Engineer: The target is the LigA subunit domain-containing protein of an extradiol ring-cleavage dioxygenase LigAB, from Chloroflexota.

Target sequence: MSSLQLNAIATRALLDNQFQAAILNGPRRERLNDFDLSEEEIEAVMSIEAPNVDLFIRRLGHLMTTPHLAA

Starting antibody Fv, numbered sequentially along each chain: VH: QVQLVQSGAEVKKPGSSVKVSCKASGGSIRNFVVGWVRQAPGQGLEWVGSVILILGKTNYARKFQGRVTITADKSSNIAYMELTSLRFEDTAVYYCARDPASDDFVILFLLLTLMAVWGQGTTVTVSS VL: QSALTQPPSASGSPGQSVTISCTGTYNDDDPDIYVSWYQQHAGKVPKLMIFEDNKRLSGVPDRFSGSKSGNTASLTVSGLQAEDEADYYCSSETDKLFHLVFGGGTKLTVL

The two are predicted to dock like this:
Amino acid sequence: MSSLQLNAIATRALLDNQFQAAILNGPRRERLNDFDLSEEEIEAVMSIEAPNVDLFIRRLGHLMTTPHLAA
Amino acid sequence: QVQLVQSGAEVKKPGSSVKVSCKASGGSIRNFVVGWVRQAPGQGLEWVGSVILILGKTNYARKFQGRVTITADKSSNIAYMELTSLRFEDTAVYYCARDPASDDFVILFLLLTLMAVWGQGTTVTVSS
Amino acid sequence: QSALTQPPSASGSPGQSVTISCTGTYNDDDPDIYVSWYQQHAGKVPKLMIFEDNKRLSGVPDRFSGSKSGNTASLTVSGLQAEDEADYYCSSETDKLFHLVFGGGTKLTVL
């Protein structure tokens, strides 16, 4: 579940300039409330420091718990 | 059981172009990344580029910028790589590959640089 | 673009361990770049083995392990077997999102 929500955040940040601006330099917490995130996940995303969207997305990816891929 | 099936071997003259196809079976490509990797005889793997279908974004290695075009047709489940102004050093096996994400997930950006499913390869030989 | 440097060859005897290095220059400004490892037997397509520096793809034997420290990733193959003889490639993201680079490859010979 959390990997899907984190990917949805990344997708929106790439496709929506207003969302991107809010996540990078604006009311990040308000925008994160649009997603189905736990309080722990919200705080983790709030802790990300990134000067641009590319680095934000890369650091967001490090929050994912990636399950083992089925063969 | 996703499989990637590529078009057949090609023999091309220097200065011409080649267009390799890569068709997904057992699944869709419409929400995924299709990457292209080549391997010259006796040489290593070399990333050529990719297309991210949901974003419509193409990404090309600097070495190929200007000579390569990567496209996809979501409705037919086929991706393409076209390489122009062919030289002898473009002789290689060209692979398509895609990320490990399942067809059930719309977007898994954080897995998009992994190449878990590989086509069989297409040999392109550039000779006069 | 970023570059990944691997030794061109490595060797070991059955039952021993071998470590293949992969050193990048791209990590100086972004320590968060992930490394993956691919195995390619002669005449076969590449196979993804390790992703996210140290995670094994399902079905990969646990004698294959990955690690990363600073600008250097390592693939360690323990308990070498004859079938481990193959070419091994590291791969990483670059400083550009969605861009990828491969190392030059390491030919592993099992003596």

Analyst: All the structures and effects here are model predictions, with no experimental test behind them.

Engineer: What happens with VL E52H+K55Q+E93Y?

Analyst: Predicted binding is reduced. In the starting baseline, VL Glu52 hydrogen-bonds to target Thr66, VL Lys55 grazes it, and VL Glu93 forms a salt bridge with target Arg58. Removing both acids may be costly, but the mutant cannot be placed reliably, so the cause stays open.

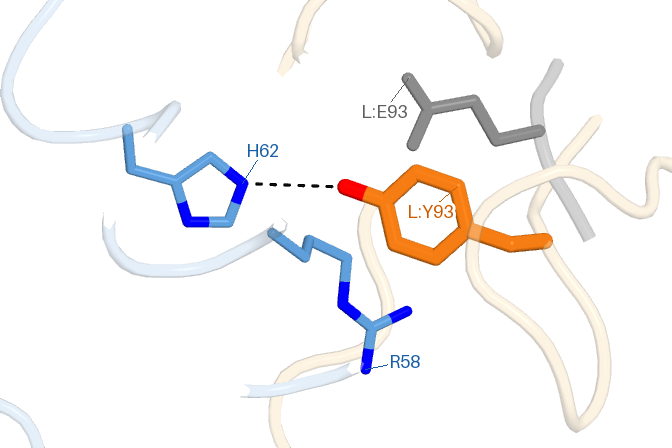
VL E93Y near target Arg58 and His62, with the old side chain gray, the new one orange and target residues blue. These views use one predicted model apiece and draw its polar contacts as dashes; the text goes by what most predictions agree on, which may be fewer bonds.

Engineer: And VH V106D+L111I, in CDR-H3?

Analyst: The modelled interface improves, making this the baseline. VH Leu111 only brushed target Thr66, whereas Ile111, in a shifted pose, rests against target Ile57 and Arg58. VH Asp106 lightly touches target Asn7, where valine had no stable contact. VH Ile107 also gains a backbone hydrogen bond to Asn7 and contact with it and target Ala10. The loop seems better seated, though neither mutation can take sole credit.

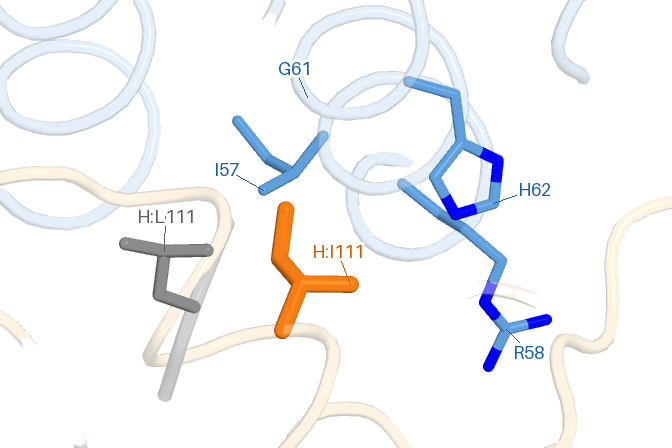
VH L111I with target Ile57, Arg58, Gly61 and His62, the old binder laid onto the new pose.

Engineer: What about VH I111L + VL E93Y?

Analyst: That is expected to hurt. VH Leu111 keeps target Ile57 but loses Arg58. VL Tyr93 lies against that arginine and hydrogen-bonds to target His62, giving up the salt bridge. Contacts shift elsewhere too, but weaker engagement of Arg58 is a plausible cause.

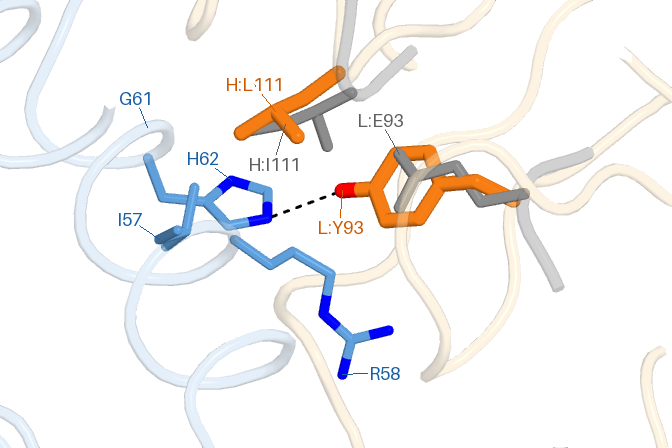
VH I111L + VL E93Y beside target Ile57, Arg58, Gly61 and His62.

Engineer: How does VL L97Y fare in CDR-L3?

Analyst: It is predicted to bind more weakly. VL Leu97 nestles against target Asp54 and Ile57, and tyrosine may be too bulky there. That is tentative, since the mutant has no dependable pose.

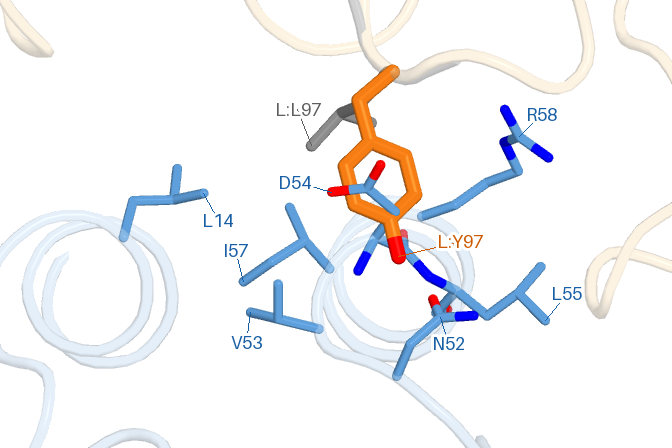
VL L97Y laid onto the earlier design's pose, near target Asp54, Ile57 and Arg58.

Engineer: Suppose we combine VH I107L+L112R + VL K96N.

Analyst: That gives a predicted gain and becomes the baseline. VH Leu107 keeps the backbone bond to target Asn7 and contact with Ala10 and Leu14, while its packing moves from Asn7 to Thr11. VH Leu108 picks up target Leu60. VL Asn96 skims target Asp54 and Arg58, removing a positive charge near the arginine. Yet VH Arg112 puts one close to Arg58, where leucine had no lasting contact, so the gain may come despite it.

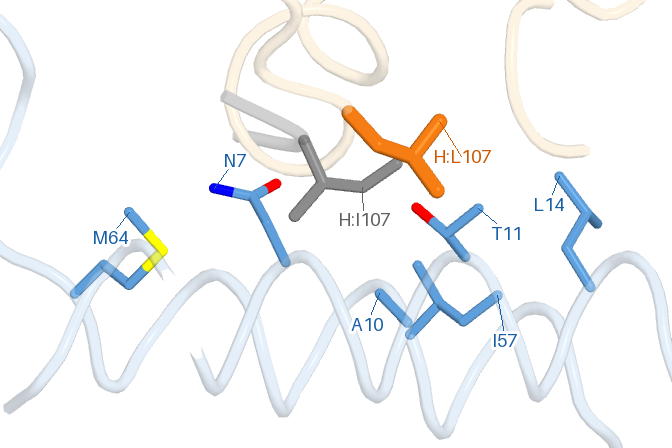
VH I107L among target Asn7, Ala10, Thr11 and Leu14.

Engineer: What does VH F105L + VL T94K do?

Analyst: The modelled interface deteriorates. VH residue 105 trades a faint touch on target Thr11 for one on Asn7, and VL Lys94 retains threonine's backbone bond to target Arg58. VH Leu55 even gains target Leu14. These contacts don't explain the loss.

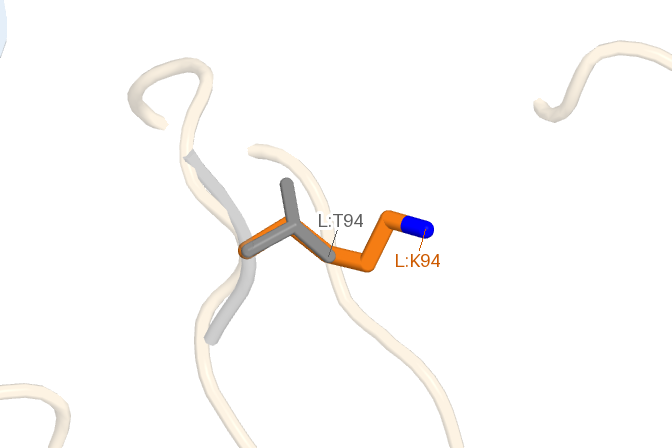
VL T94K, with no target residue close enough to be drawn.

Engineer: And VH R112E + VL Y34I+E93Y?

Analyst: Predicted binding falls. VH Glu112 removes the like-charge pairing with target Arg58 but only grazes Thr65. VL Ile34 loses tyrosine's hydrogen bond and close fit to target His62. VL Tyr93 contacts Arg58 and bonds to His62, again without a salt bridge. As the pose shifts, VL Asp32 loses its bridge to target Arg59, and CDR-H3 contacts with target Leu69 disappear. The polar losses may outweigh any charge relief.

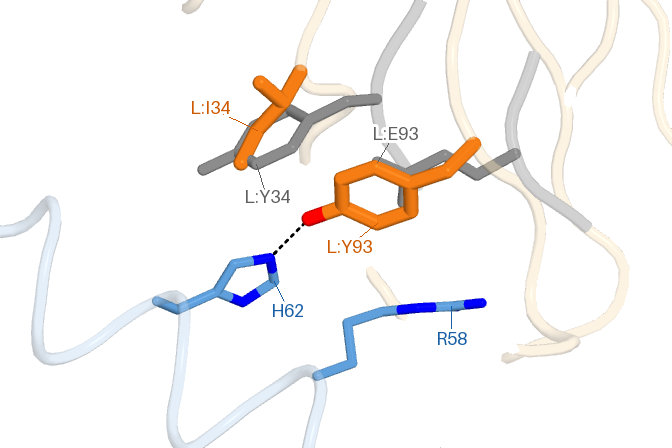
VL E93Y+Y34I beside target Arg58 and His62.

Engineer: What about VL P31T, in CDR-L1?

Analyst: Predicted binding is essentially unchanged, so the baseline keeps proline. It has no persistent target contact here, and threonine merely brushes target His62.

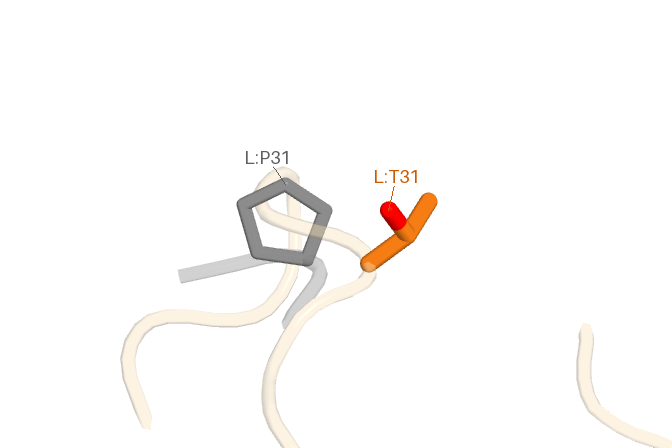
VL P31T, with no target residue near enough to be drawn.

Engineer: How about VH I111L alone?

Analyst: It brings a predicted loss. Both isomers contact target Ile57, but with leucine, VH Leu55 loses target Leu15, VL Leu57 loses target Leu69, and VL Leu97 loses its backbone bond to target Asp54. Isoleucine branches closer to the backbone, which may help seat the surrounding loops.

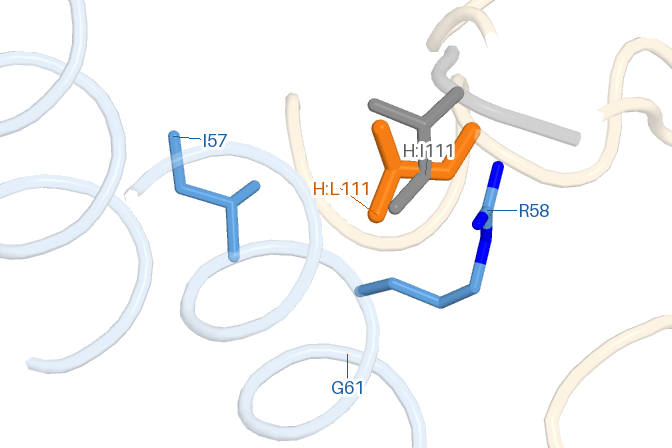
VH I111L near target Ile57, Arg58 and Gly61.

Engineer: What comes of VL F51W+L97I?

Analyst: Predicted binding is sharply reduced. In the framework, VL Trp51 keeps phenylalanine's contact with target Leu69 but loses Thr66. VL Ile97 still meets target Asp54, Ile57 and Arg58, without the backbone bond to Asp54. VL Phe98 gains target Leu14, but VH Leu55 loses Leu15 and VH Leu108 loses Leu60 and Met64. Either change of shape could be disturbing the wider fit.

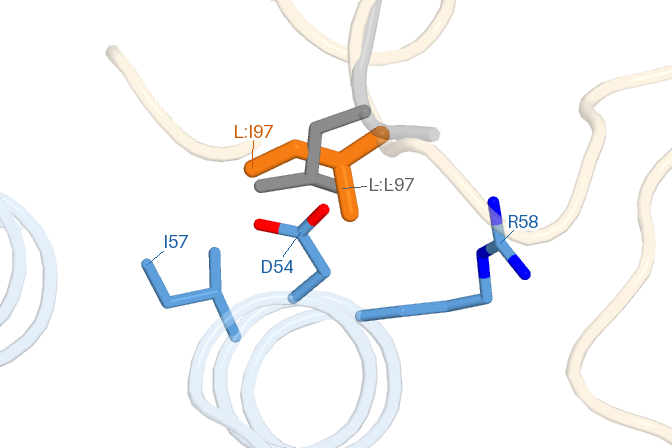
VL L97I against target Asp54, Ile57 and Arg58.

Engineer: And VH P100A+F109L + VL D30N?

Analyst: The modelled interface holds about level, and the baseline stays. VH Ala100 and Leu109 both still reach target Leu69, suggesting smaller nonpolar side chains suffice. VL Asn30 loses aspartate's salt bridge to target Arg58, which appears dispensable in this combination.

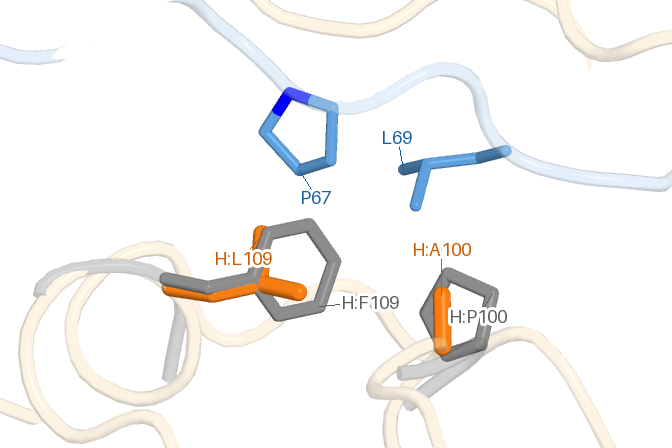
VH F109L+P100A near target Pro67 and Leu69.

Engineer: What happens with VL L57N+E93T+L97R?

Analyst: A large predicted loss follows, with no trustworthy pose. In the baseline, VL Leu57 contacts target Leu69, VL Glu93 pairs with target Arg58, and VL Leu97 fits against target Asp54, Ile57 and Arg58. Replacing greasy side chains and swapping an acid for a nearby base plausibly suits this surface poorly, but the effects can't be separated.

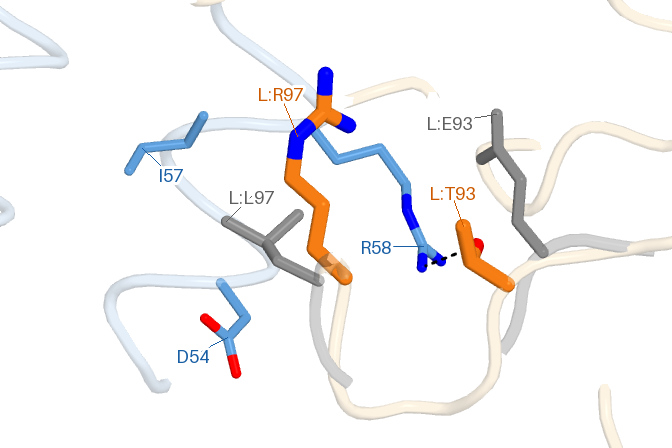
VL L97R+E93T near target Asp54, Ile57 and Arg58.

Engineer: How about VH L108S + VL D30N+D32Q?

Analyst: This is predicted to bind far more weakly, and its placement is uncertain. VH Leu108 normally lies among target Leu6, Asn7, Ala10, Leu60, Gly61 and Met64, a largely nonpolar patch that serine is too small to fill. The VL mutations also remove the acids pairing with target Arg58 and Arg59. D30N was tolerated in another combination, so suspicion leans toward the other mutations or their joint effect.

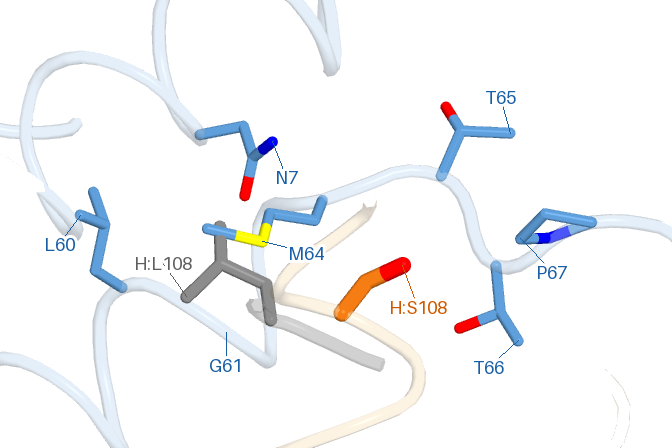
VH L108S near target Asn7, Leu60, Gly61 and Met64.

Engineer: What does VL E52A do in CDR-L2?

Analyst: Predicted binding is reduced. Alanine cannot make glutamate's hydrogen bond to target Thr66 and finds no other stable contact. VL Asp32 gains a bond to target His62, apparently too little to compensate.

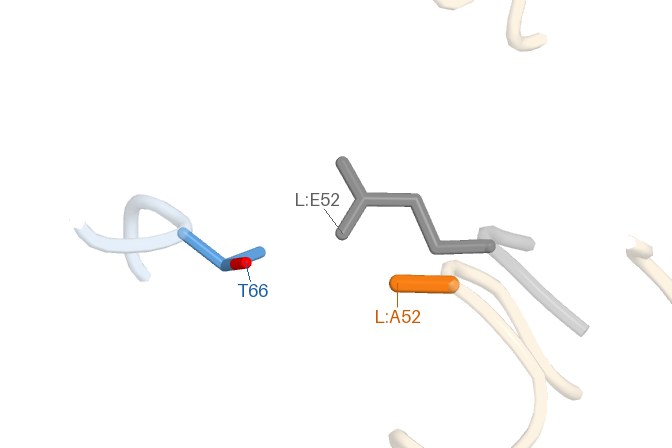
VL E52A beside target Thr66.

Engineer: And its neighbour, VL F51L?

Analyst: It makes little predicted difference, so phenylalanine stays. Leucine gives up the ring's contacts with target Thr66 and Leu69, which suggests they contribute little.

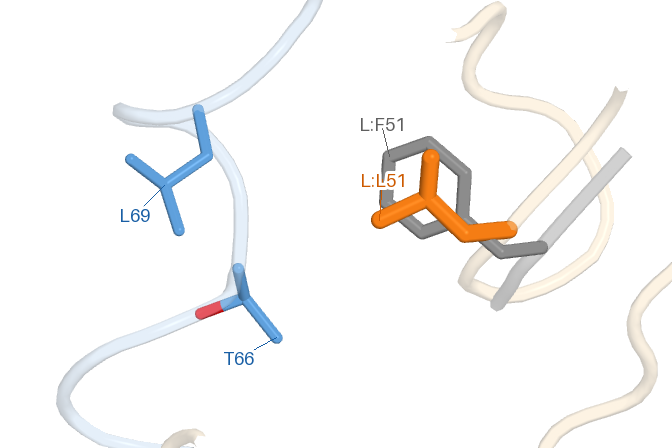
VL F51L near target Thr66 and Leu69.

Engineer: What about VL D32S?

Analyst: It is predicted to bind more tightly and becomes the baseline. VL Asp32 had a salt bridge to target Arg59 and a backbone bond to His62. Serine loses both but fits against Arg58, Arg59 and His62, while VL Asp30 takes over the Arg59 bridge. VH Ile111 gains a backbone bond to Arg58, and VL Glu93 packs against that arginine. Some contacts with target Leu60 and Leu69 go, but the smaller residue may let the loops settle around the arginines.

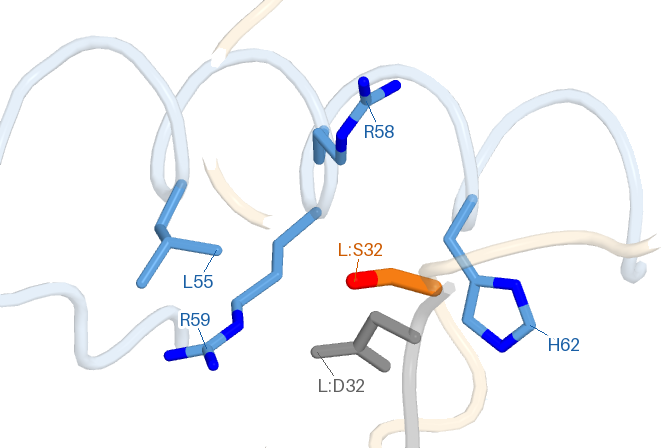
VL D32S among target Leu55, Arg58, Arg59 and His62.

Engineer: And VL P31T on this baseline?

Analyst: Now the modelled interface deteriorates badly. With Ser32 beside it, VL Pro31 makes a backbone hydrogen bond to target His62, which threonine only grazes. VL Ser32 gains a backbone bond to His62 but loses target Arg59, VH Ile111 loses its bond to Arg58, and VH Leu55 loses target Leu15. Proline's rigidity seems to matter in this arrangement, although the same mutation was neutral beside Asp32.

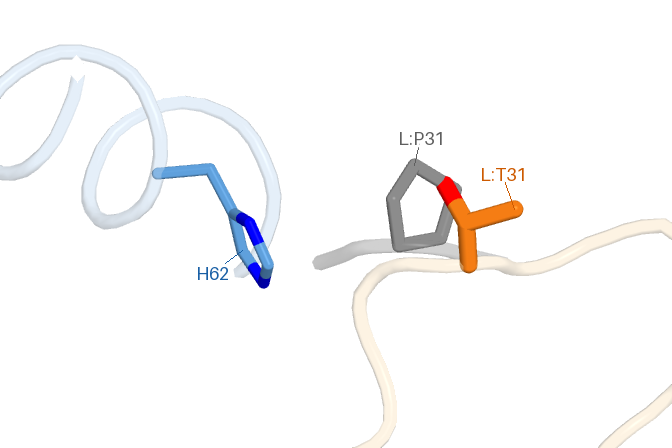
VL P31T beside target His62.

Engineer: Which design is best overall?

Analyst: The one carrying VH V106D+I107L+L111I+L112R + VL D32S+K96N. Its predicted binding is far better than the start's, and its interface is modelled with confidence.

Its sequence is: VH: QVQLVQSGAEVKKPGSSVKVSCKASGGSIRNFVVGWVRQAPGQGLEWVGSVILILGKTNYARKFQGRVTITADKSSNIAYMELTSLRFEDTAVYYCARDPASDDFDLLFLIRTLMAVWGQGTTVTVSS VL: QSALTQPPSASGSPGQSVTISCTGTYNDDDPSIYVSWYQQHAGKVPKLMIFEDNKRLSGVPDRFSGSKSGNTASLTVSGLQAEDEADYYCSSETDNLFHLVFGGGTKLTVL

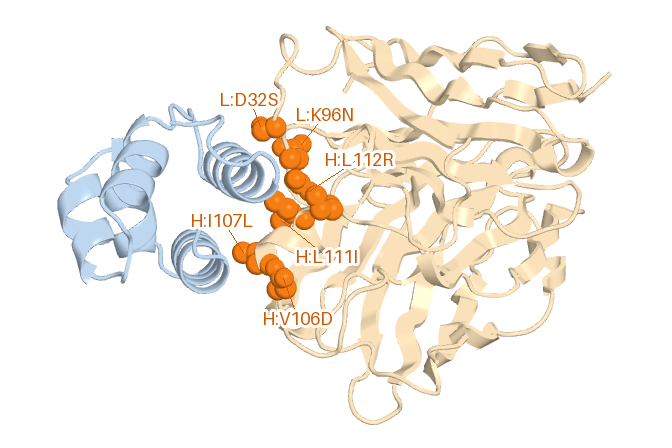
The whole final complex, with the target pale blue, the binder pale orange and side chains that differ from the start as orange spheres.

Engineer: What does this target want from a binder?

Analyst: The predictions favor nonpolar CDR-H3 side chains against its helices, supported by backbone hydrogen bonds to target Asn7 and Arg58. VH Leu107 covers target Ala10, Thr11 and Leu14, and VH Leu108 spans the patch from Leu6 to Met64. At target Ile57, they favor isoleucine at VH 111 and leucine at VL 97.

Around the polar residues, they favor acids at VL 93 and 52, for target Arg58 and Thr66, and a small serine at VL 32 beside Pro31. In that arrangement, VL Asp30 pairs with target Arg59, and VL Tyr34 bonds to target His62 and Thr65. Contacts with target Leu69 look more negotiable.

They argue against tyrosine at VL 97, leucine at VH 111, alanine at VL 52, and threonine at VL 31 once Ser32 is present. Replacing VL Glu93 or shrinking VH Leu108 also looks risky, though those mutations appear only in combinations.